The binder covered a mostly helical patch of rRNA biogenesis protein rrp5, where acidic and basic side chains surround a few nonpolar ones next to a short loop. All structures and binding verdicts here came from calculation, not from experiment.

Target sequence: MSRIKLLLDVVNGMRSLADSLEIMANAMSDGDSIPKEKVSAQKGADTPSVTHEQLRELAVKLSREKKREEIKQLIEKYGVKNITAVAVSDLDAFYADLQQMEVE

Starting nanobody (VHH): QVQLQESGGGLVQAGGSLRLSCAVSGSISSIDFLDWYRQAPGKQRELVASLSRRGNTEYADSVKGRFTITRDNAKNTVYLQMNSLKPEDTAVYYCHAIMAGPDFPVDYTDYWGQGTQVTVSS

This is the structural model for those sequences.
């Protein structure tokens, strides 16, 4: 029991560290003229700007505001069973739909 | 299982400060959102401050600039620093935690503390 909780705590800690490193890397990409600017510009080329963790964070936030049923309907609209199963190509669209739900 | 225990409430004069604490059983770093809510008599409970696992914060407009939510992972504690308190801040303040699993929205569980009274006299 406690060993499984410890493993989950480590995973969550690694996720927090990864997020901090990503923020730092994005800030550092503005330093040198050639590789850092190209890295920043390339970030939006062939990959979605939204990650599954960002999508999950917003969805969990909205569930706190009693929008869980709307989120279930949105998941069904995308043909998946949960947030983790959302296709990479659908991440930006799903996130935009969640943002619209938050405003309304 | 997560259990939440608030402390630090009390009576304070307007313009004063209080710091609320919420002790979290288990690992605070595995919690997706740590929130403070408040409920004044006869009113609906409202979100006051929120801190995500990634470190993003959100505040109600009525407390923005006056209240600060922080956490200390080593102590498994979340704090609400309340400054420039006003009589309208009088309420029971509740600590709230959300844990969501990889199968969200199925794996959604929230936990509430018992609440701590904050009374701001004019």
């Amino acid at each position: 029991m406690s060993r499984i909780k410890l493993l989950l705590d480590v995973v969550n800690g690694m996720r927090s560290l990864a997020d901090s490193l990503e923020i730092m890397a994005n800030a550092m990409s503005d330093g040198d003229s050639i590789p850092k600017e190209k890295v920043s510009a390339q970030k939006g080329a062939d990959t979605p700007s939204v990650t599954h963790e960002q999508l999950r964070e917003l969805a969990v936030k909205l569930s706190r505001e009693k929008k869980r049923e709307e989120i279930k309907q949105l998941i069904e609209k995308y043909g998946v069973k949960n947030i983790t199963a959302v296709a990479v190509s659908d991440l930006d669209a799903f996130y935009a739909d969640l943002q619209q739900m938050e405003v309304e | 299982q997560v259990q939440l225990q608030e402390s630090g409430g009390g009576l304070v004069q307007a313009g004063g400060s209080l710091r609320l604490s919420c002790a979290v059983s288990g690992s605070i770093s595995s919690i997706d959102f740590l929130d403070w809510y408040r409920q004044a008599p006869g009113k609906q409970r409202e979100l006051v401050a929120s801190l995500s696992r990634r470190g993003n914060t959100e505040y109600a407009d009525s407390v923005k600039g006056r209240f600060t939510i922080t956490r200390d992972n080593a102590k498994n504690t979340v704090y609400l620093q309340m400054n420039s308190l006003k009589p309208e801040d009088t309420a029971v303040y509740y600590c709230h935690a959300i844990m969501a699993g990889p199968d969200f929205p199925v794996d959604y569980t929230d936990y509430w503390g018992q609440g701590t009274q904050v009374t701001v006299s004019s």

Residues are numbered sequentially along each chain, not by an antibody scheme. Each candidate was built on and compared with the reference, meaning the best design up to that point. The first reference was the starting nanobody, which had no reliable modelled pose.

## Candidate 1

F33->Y in CDR1 and P102->Y in CDR3 were predicted to boost binding. A defined pose emerged, in which Y33 hydrogen-bonded to the backbone of target E57 and lay against target E57, V60 and K61, while Y102 rested on target T84. Tyrosine offers both a packing surface and a polar tip, but neither mutation was tested alone. Both were kept.

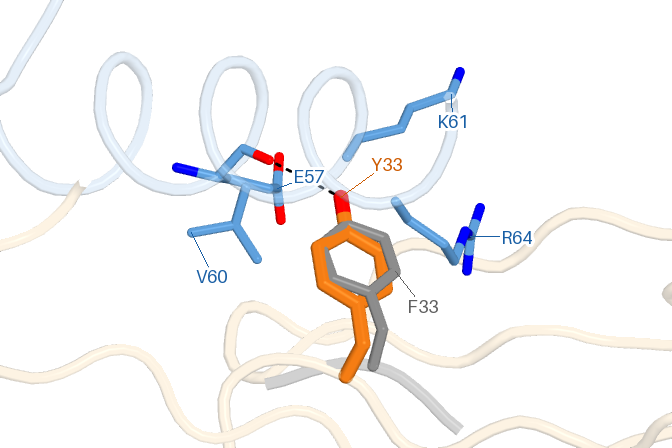
F33->Y beside target E57, V60, K61 and R64, with the old side chain gray, the new one orange and target residues blue. Only one of the repeated predictions is pictured each time, with dashes for its possible hydrogen bonds; the text goes by what most predictions agree on, which may be fewer bonds.

## Candidate 2

Computed binding went up with R54->L in CDR2 and P105->N in CDR3. L54 preserved the arginine's packing on target E53, Q54 and E57 but gave up its salt bridge to E57. P105 had packed on target I71, K72 and I75 and made a backbone hydrogen bond to R68, whereas N105 only grazed I75, K81 and N82.

Nearby, binder V106 gained a backbone hydrogen bond to target S63, and target R64 exchanged binder partners S50 and E58 for Y37. Removing the proline may have let CDR3 settle differently. This pair joined the reference.

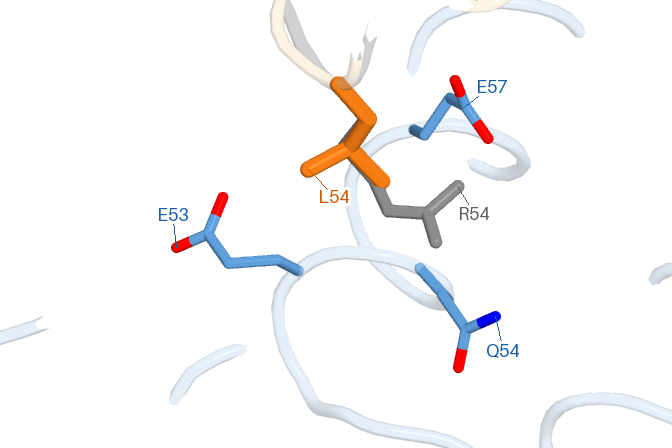
R54->L near target E53, Q54 and E57, with the old binder laid onto the new pose.

## Candidate 3

N56->D in CDR2 and Y108->E in CDR3 were expected to reduce affinity sharply. No dependable pose remained. N56 had hydrogen-bonded to target E57, which an aspartate would probably repel, and Y108 had covered target S63 and R64 with a ring that glutamate lacks. Either change could have been responsible, and both were dropped.

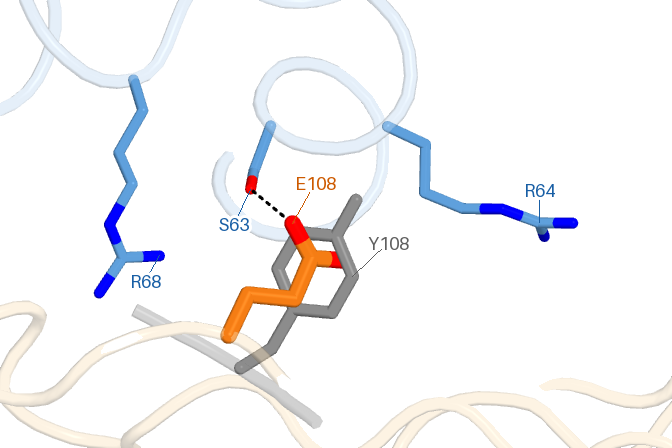
Y108->E with target S63, R64 and R68.

## Candidate 4

D110->E in CDR3 was predicted to boost binding and was carried forward. Neither residue touched the target consistently, and binder A100 lost its backbone hydrogen bond to target R56. The contacts did not explain the gain.

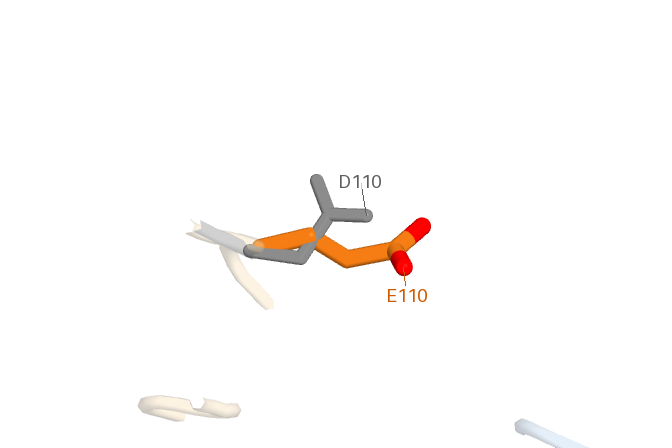
D110->E, with the old binder laid onto the new pose and no target residue close enough to draw.

## Candidate 5

With Y33->F and N105->V, computed binding went down. F33 still packed on target V60 and R64 but could not hydrogen-bond to E57. N105, which in the reference bonded to the backbone of target K81, became a valine that merely brushed S63 and I83.

Binder Y102, F104 and V106 also lost backbone hydrogen bonds to target T84, I83 and S63, respectively, although A100 regained its bond to R56. A loosened CDR3 may have been the cause. The reference was unchanged.

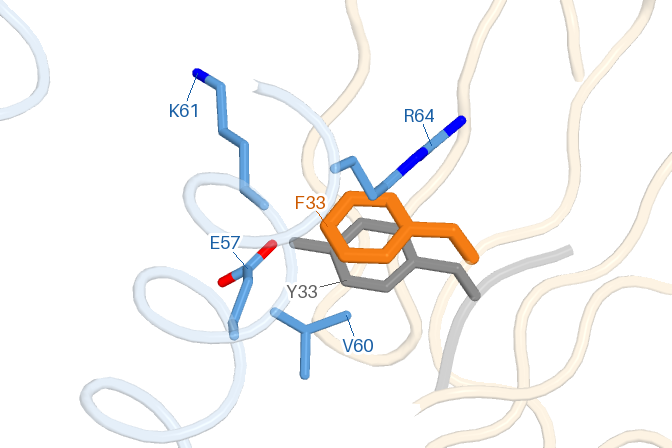
Y33->F with target E57, V60, K61 and R64.

## Candidate 6

S30->N in CDR1 left predicted binding about the same. Neither side chain made a lasting target contact, so there was little to gain or lose. The mutation was not adopted here.

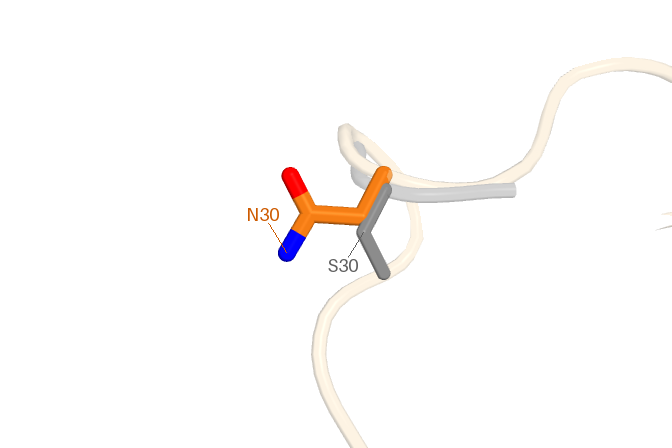
S30->N, with no target residue close enough to draw.

## Candidate 7

Expected affinity hardly moved with N105->L and Y108->I. L105 lost the hydrogen bond to target K81, while I108 packed on target S63 and R64 as the tyrosine had, suggesting that a ring was not essential there. The backbone bonds to target I83 and T84 disappeared, perhaps offset by binder D32 meeting target V60 and binder A100 bonding to R56. Neither mutation was retained.

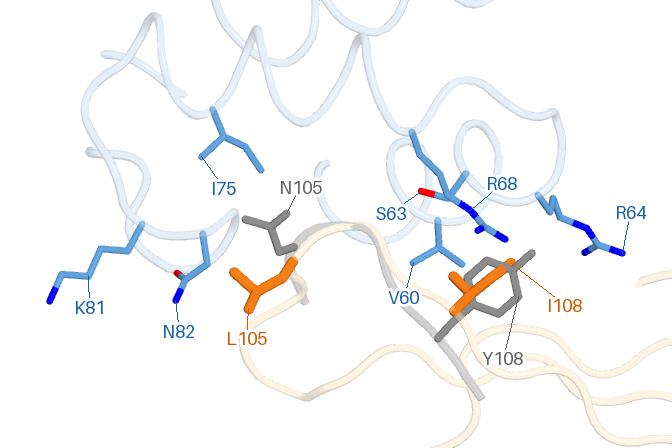
N105->L and Y108->I among target V60, S63, R64, R68, I75, K81 and N82.

## Candidate 8

I98->H in CDR3 was predicted to diminish binding greatly. Both residues packed on target R64, but binder Y102, F104 and N105 lost their hydrogen bonds to target T84, I83 and K81. Candidate 7 had shown the same losses and gains without a penalty, so the histidine itself was the likelier problem. Its polar ring may have fitted poorly against the arginine. I98 stayed.

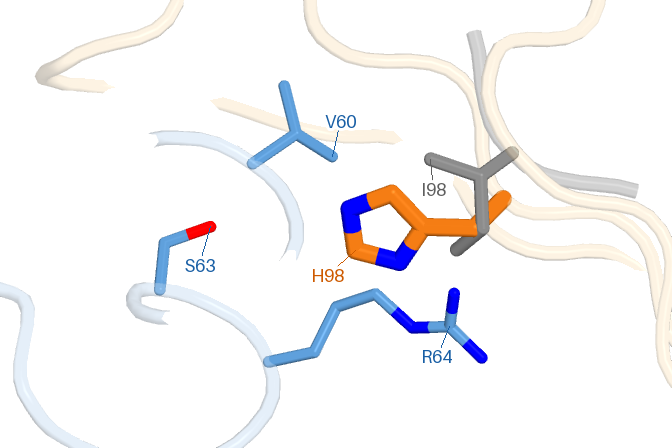
I98->H with target V60, S63 and R64.

## Candidate 9

R53->N in CDR2 and F104->L in CDR3 were expected to reduce affinity. R53 had formed a salt bridge with target E53, despite sitting near the like-charged R56, and N53 made no stable contact. F104 had packed on target R56, A59, V60 and I83 and paired its backbone with that of I83, whereas L104 only skimmed N82. The bonds to target T84 and K81 also went. Two plausible anchors were lost together, so their shares were unknown. The pair was discarded.

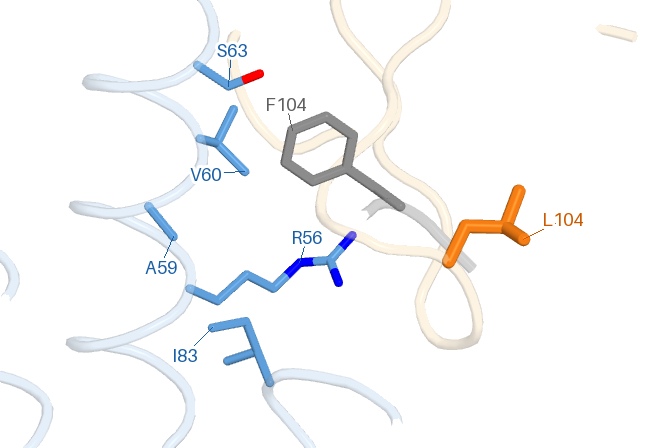
F104->L with target R56, A59, V60, S63 and I83.

## Candidate 10

Computed binding rose with V106->G in CDR3. Glycine gave up the valine's packing on target R68, I71 and K72 but kept the backbone hydrogen bond to S63. Binder F104 now reached target S63 and I71, and binder D107 formed a salt bridge with target K72. Removing the side chain apparently let its neighbours fit better, outweighing the loss of the Y33 contact with target R64 and the N105 bond to K81. G106 entered the reference.

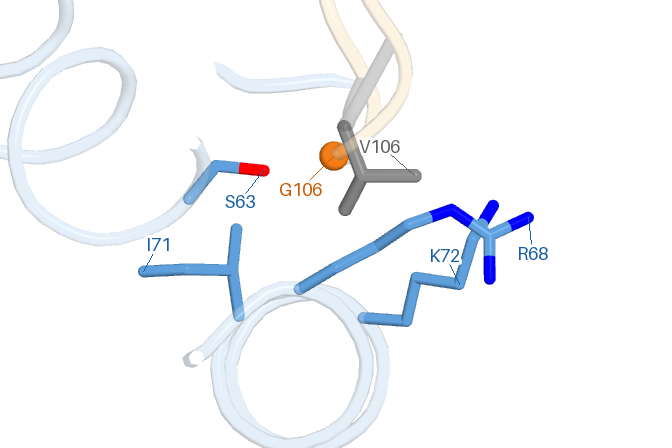
V106->G with target S63, R68, I71 and K72.

## Candidate 11

G101->N in CDR3 was predicted to diminish binding. The backbone hydrogen bond to target R56 survived, and binder A100 and D103 gained contacts with target R56 and N82, respectively. However, F104 lost its packing on target S63 and I71. The loop may have needed glycine's flexibility to seat that ring, and G101 remained.

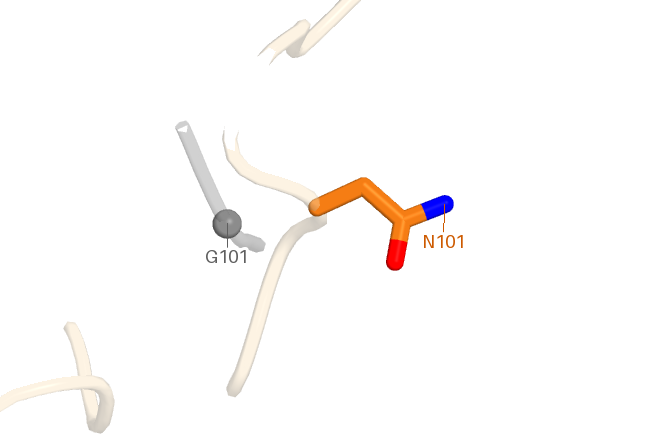
G101->N, with the old binder laid onto the new pose and no target residue close enough to draw.

## Candidate 12

Together, S30->N, N56->H, I98->V and D103->K were expected to enhance affinity. N30 now lightly touched target R56. H56 hydrogen-bonded to and packed on target E57, as asparagine had, and V98 kept the contact with target R64 using a smaller nonpolar side chain. K103 packed on target N82, which aspartate had scarcely reached. Binder Y33 regained target R64 as Y37 lost its bond to it.

No single mutation could be credited, though S30->N had been neutral on an earlier reference. All four were carried forward.

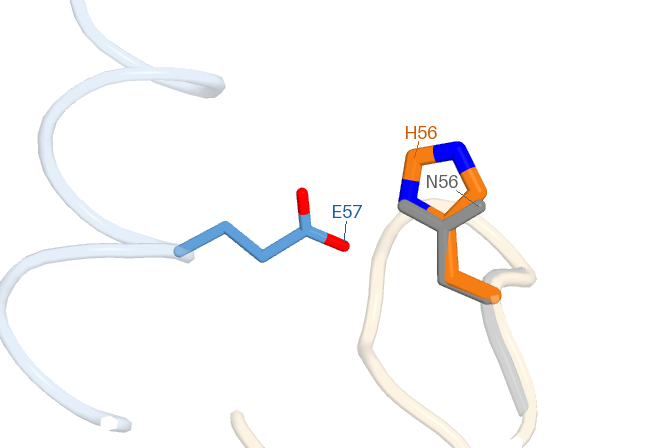
N56->H beside target E57, with the old binder laid onto the new pose.

## Candidate 13

Y33->F, this time alone, made no clear difference to computed binding. The hydrogen bond to target E57 vanished while packing on V60, K61 and R64 persisted. The ring therefore seemed to matter more than the hydroxyl, hinting that N105->V had contributed to the decline in candidate 5. Y33 was retained.

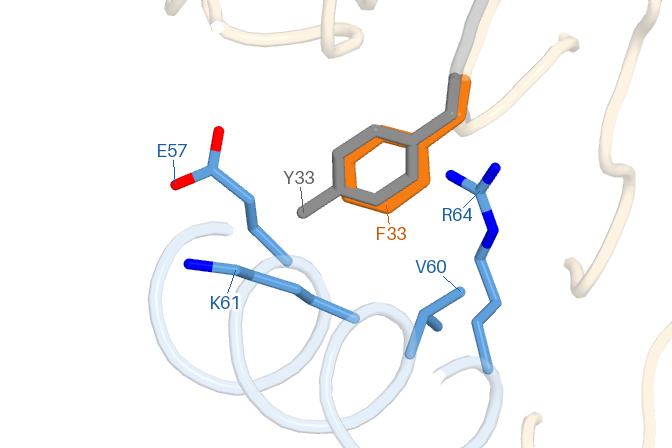
Y33->F against target E57, V60, K61 and R64.

## Candidate 14

Predicted binding held steady with N105->Q. In this reference, asparagine only grazed target K72, I75 and K81, while the longer glutamine bonded to the K81 backbone and packed on N82. These contacts brought no evident benefit, so N105 stayed.

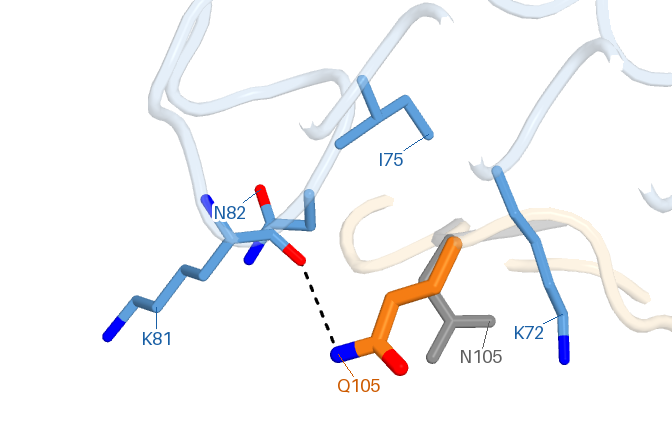
N105->Q with target K72, I75, K81 and N82.

## Candidate 15

G106->H sent computed binding down. Histidine kept the backbone bond to target S63 and packed on K72, but binder D107 lost its salt bridge to that lysine. As with valine, a side chain here appeared to obstruct a more useful interaction. Glycine was kept.

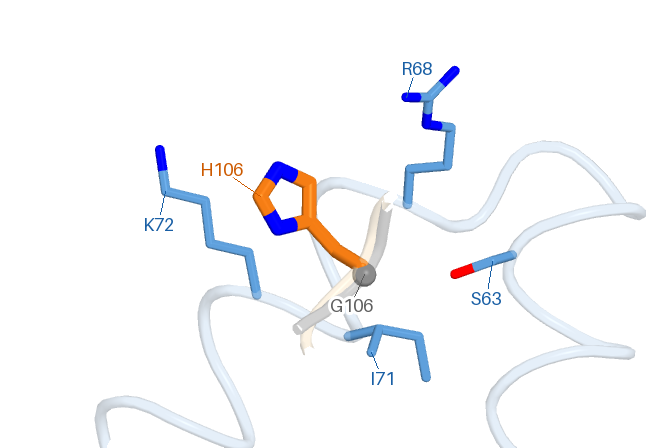
G106->H with target S63, R68, I71 and K72.

## Candidate 16

N30->A and Y102->F left expected affinity essentially unchanged. A30 touched target R56 as faintly as asparagine had. F102 lost the packing on target T84 but kept the backbone hydrogen bond, which needs no hydroxyl. Neither mutation was adopted.

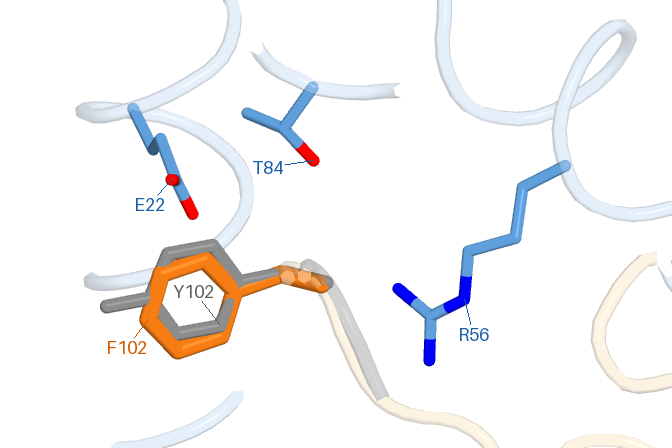
Y102->F with target E22, R56 and T84, with the old binder laid onto the new pose.

## What the predictions favored

Candidate 12 was the best design overall, with a confidently modelled interface and far better predicted binding than the start.

Final sequence: QVQLQESGGGLVQAGGSLRLSCAVSGSISNIDYLDWYRQAPGKQRELVASLSRLGHTEYADSVKGRFTITRDNAKNTVYLQMNSLKPEDTAVYYCHAVMAGYKFNGDYTEYWGQGTQVTVSS

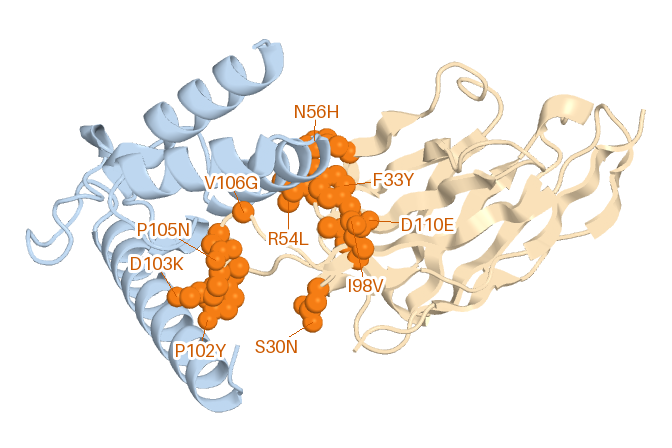
The final complex, with the target pale blue, the binder pale orange and side chains that differ from the start as orange spheres.

The predictions favored nonpolar packing at the centre of the site. Binder position 33 suited an aromatic ring over target V60, K61 and R64, and F104 lay against target A59, V60, S63, I71 and I83. Beside target R64, valine or isoleucine suited position 98, and tyrosine or isoleucine suited 108.

Complementary charges surrounded this centre. Binder D32, D35 and E58 paired with target R56, R64 and K61, respectively, D107 with R68 and K72, and R53 with E53. Most of these were never mutated, so their individual value was untested. Binder S52 and H56 hydrogen-bonded to target E57, with L54 packed alongside.

CDR3 also held on through its backbone, with G101, Y102, F104 and G106 bonding to target R56, T84, I83 and S63. Glycine was preferred at 101 and 106, and glutamate over aspartate at 110 for unclear reasons. Position 30 was permissive, and 105 accepted asparagine, glutamine or, in a paired change, leucine.

The predictions argued against histidine at 98, larger residues in place of either glycine, acids at 56 and 108 together, and replacing R53 and F104 together with smaller side chains.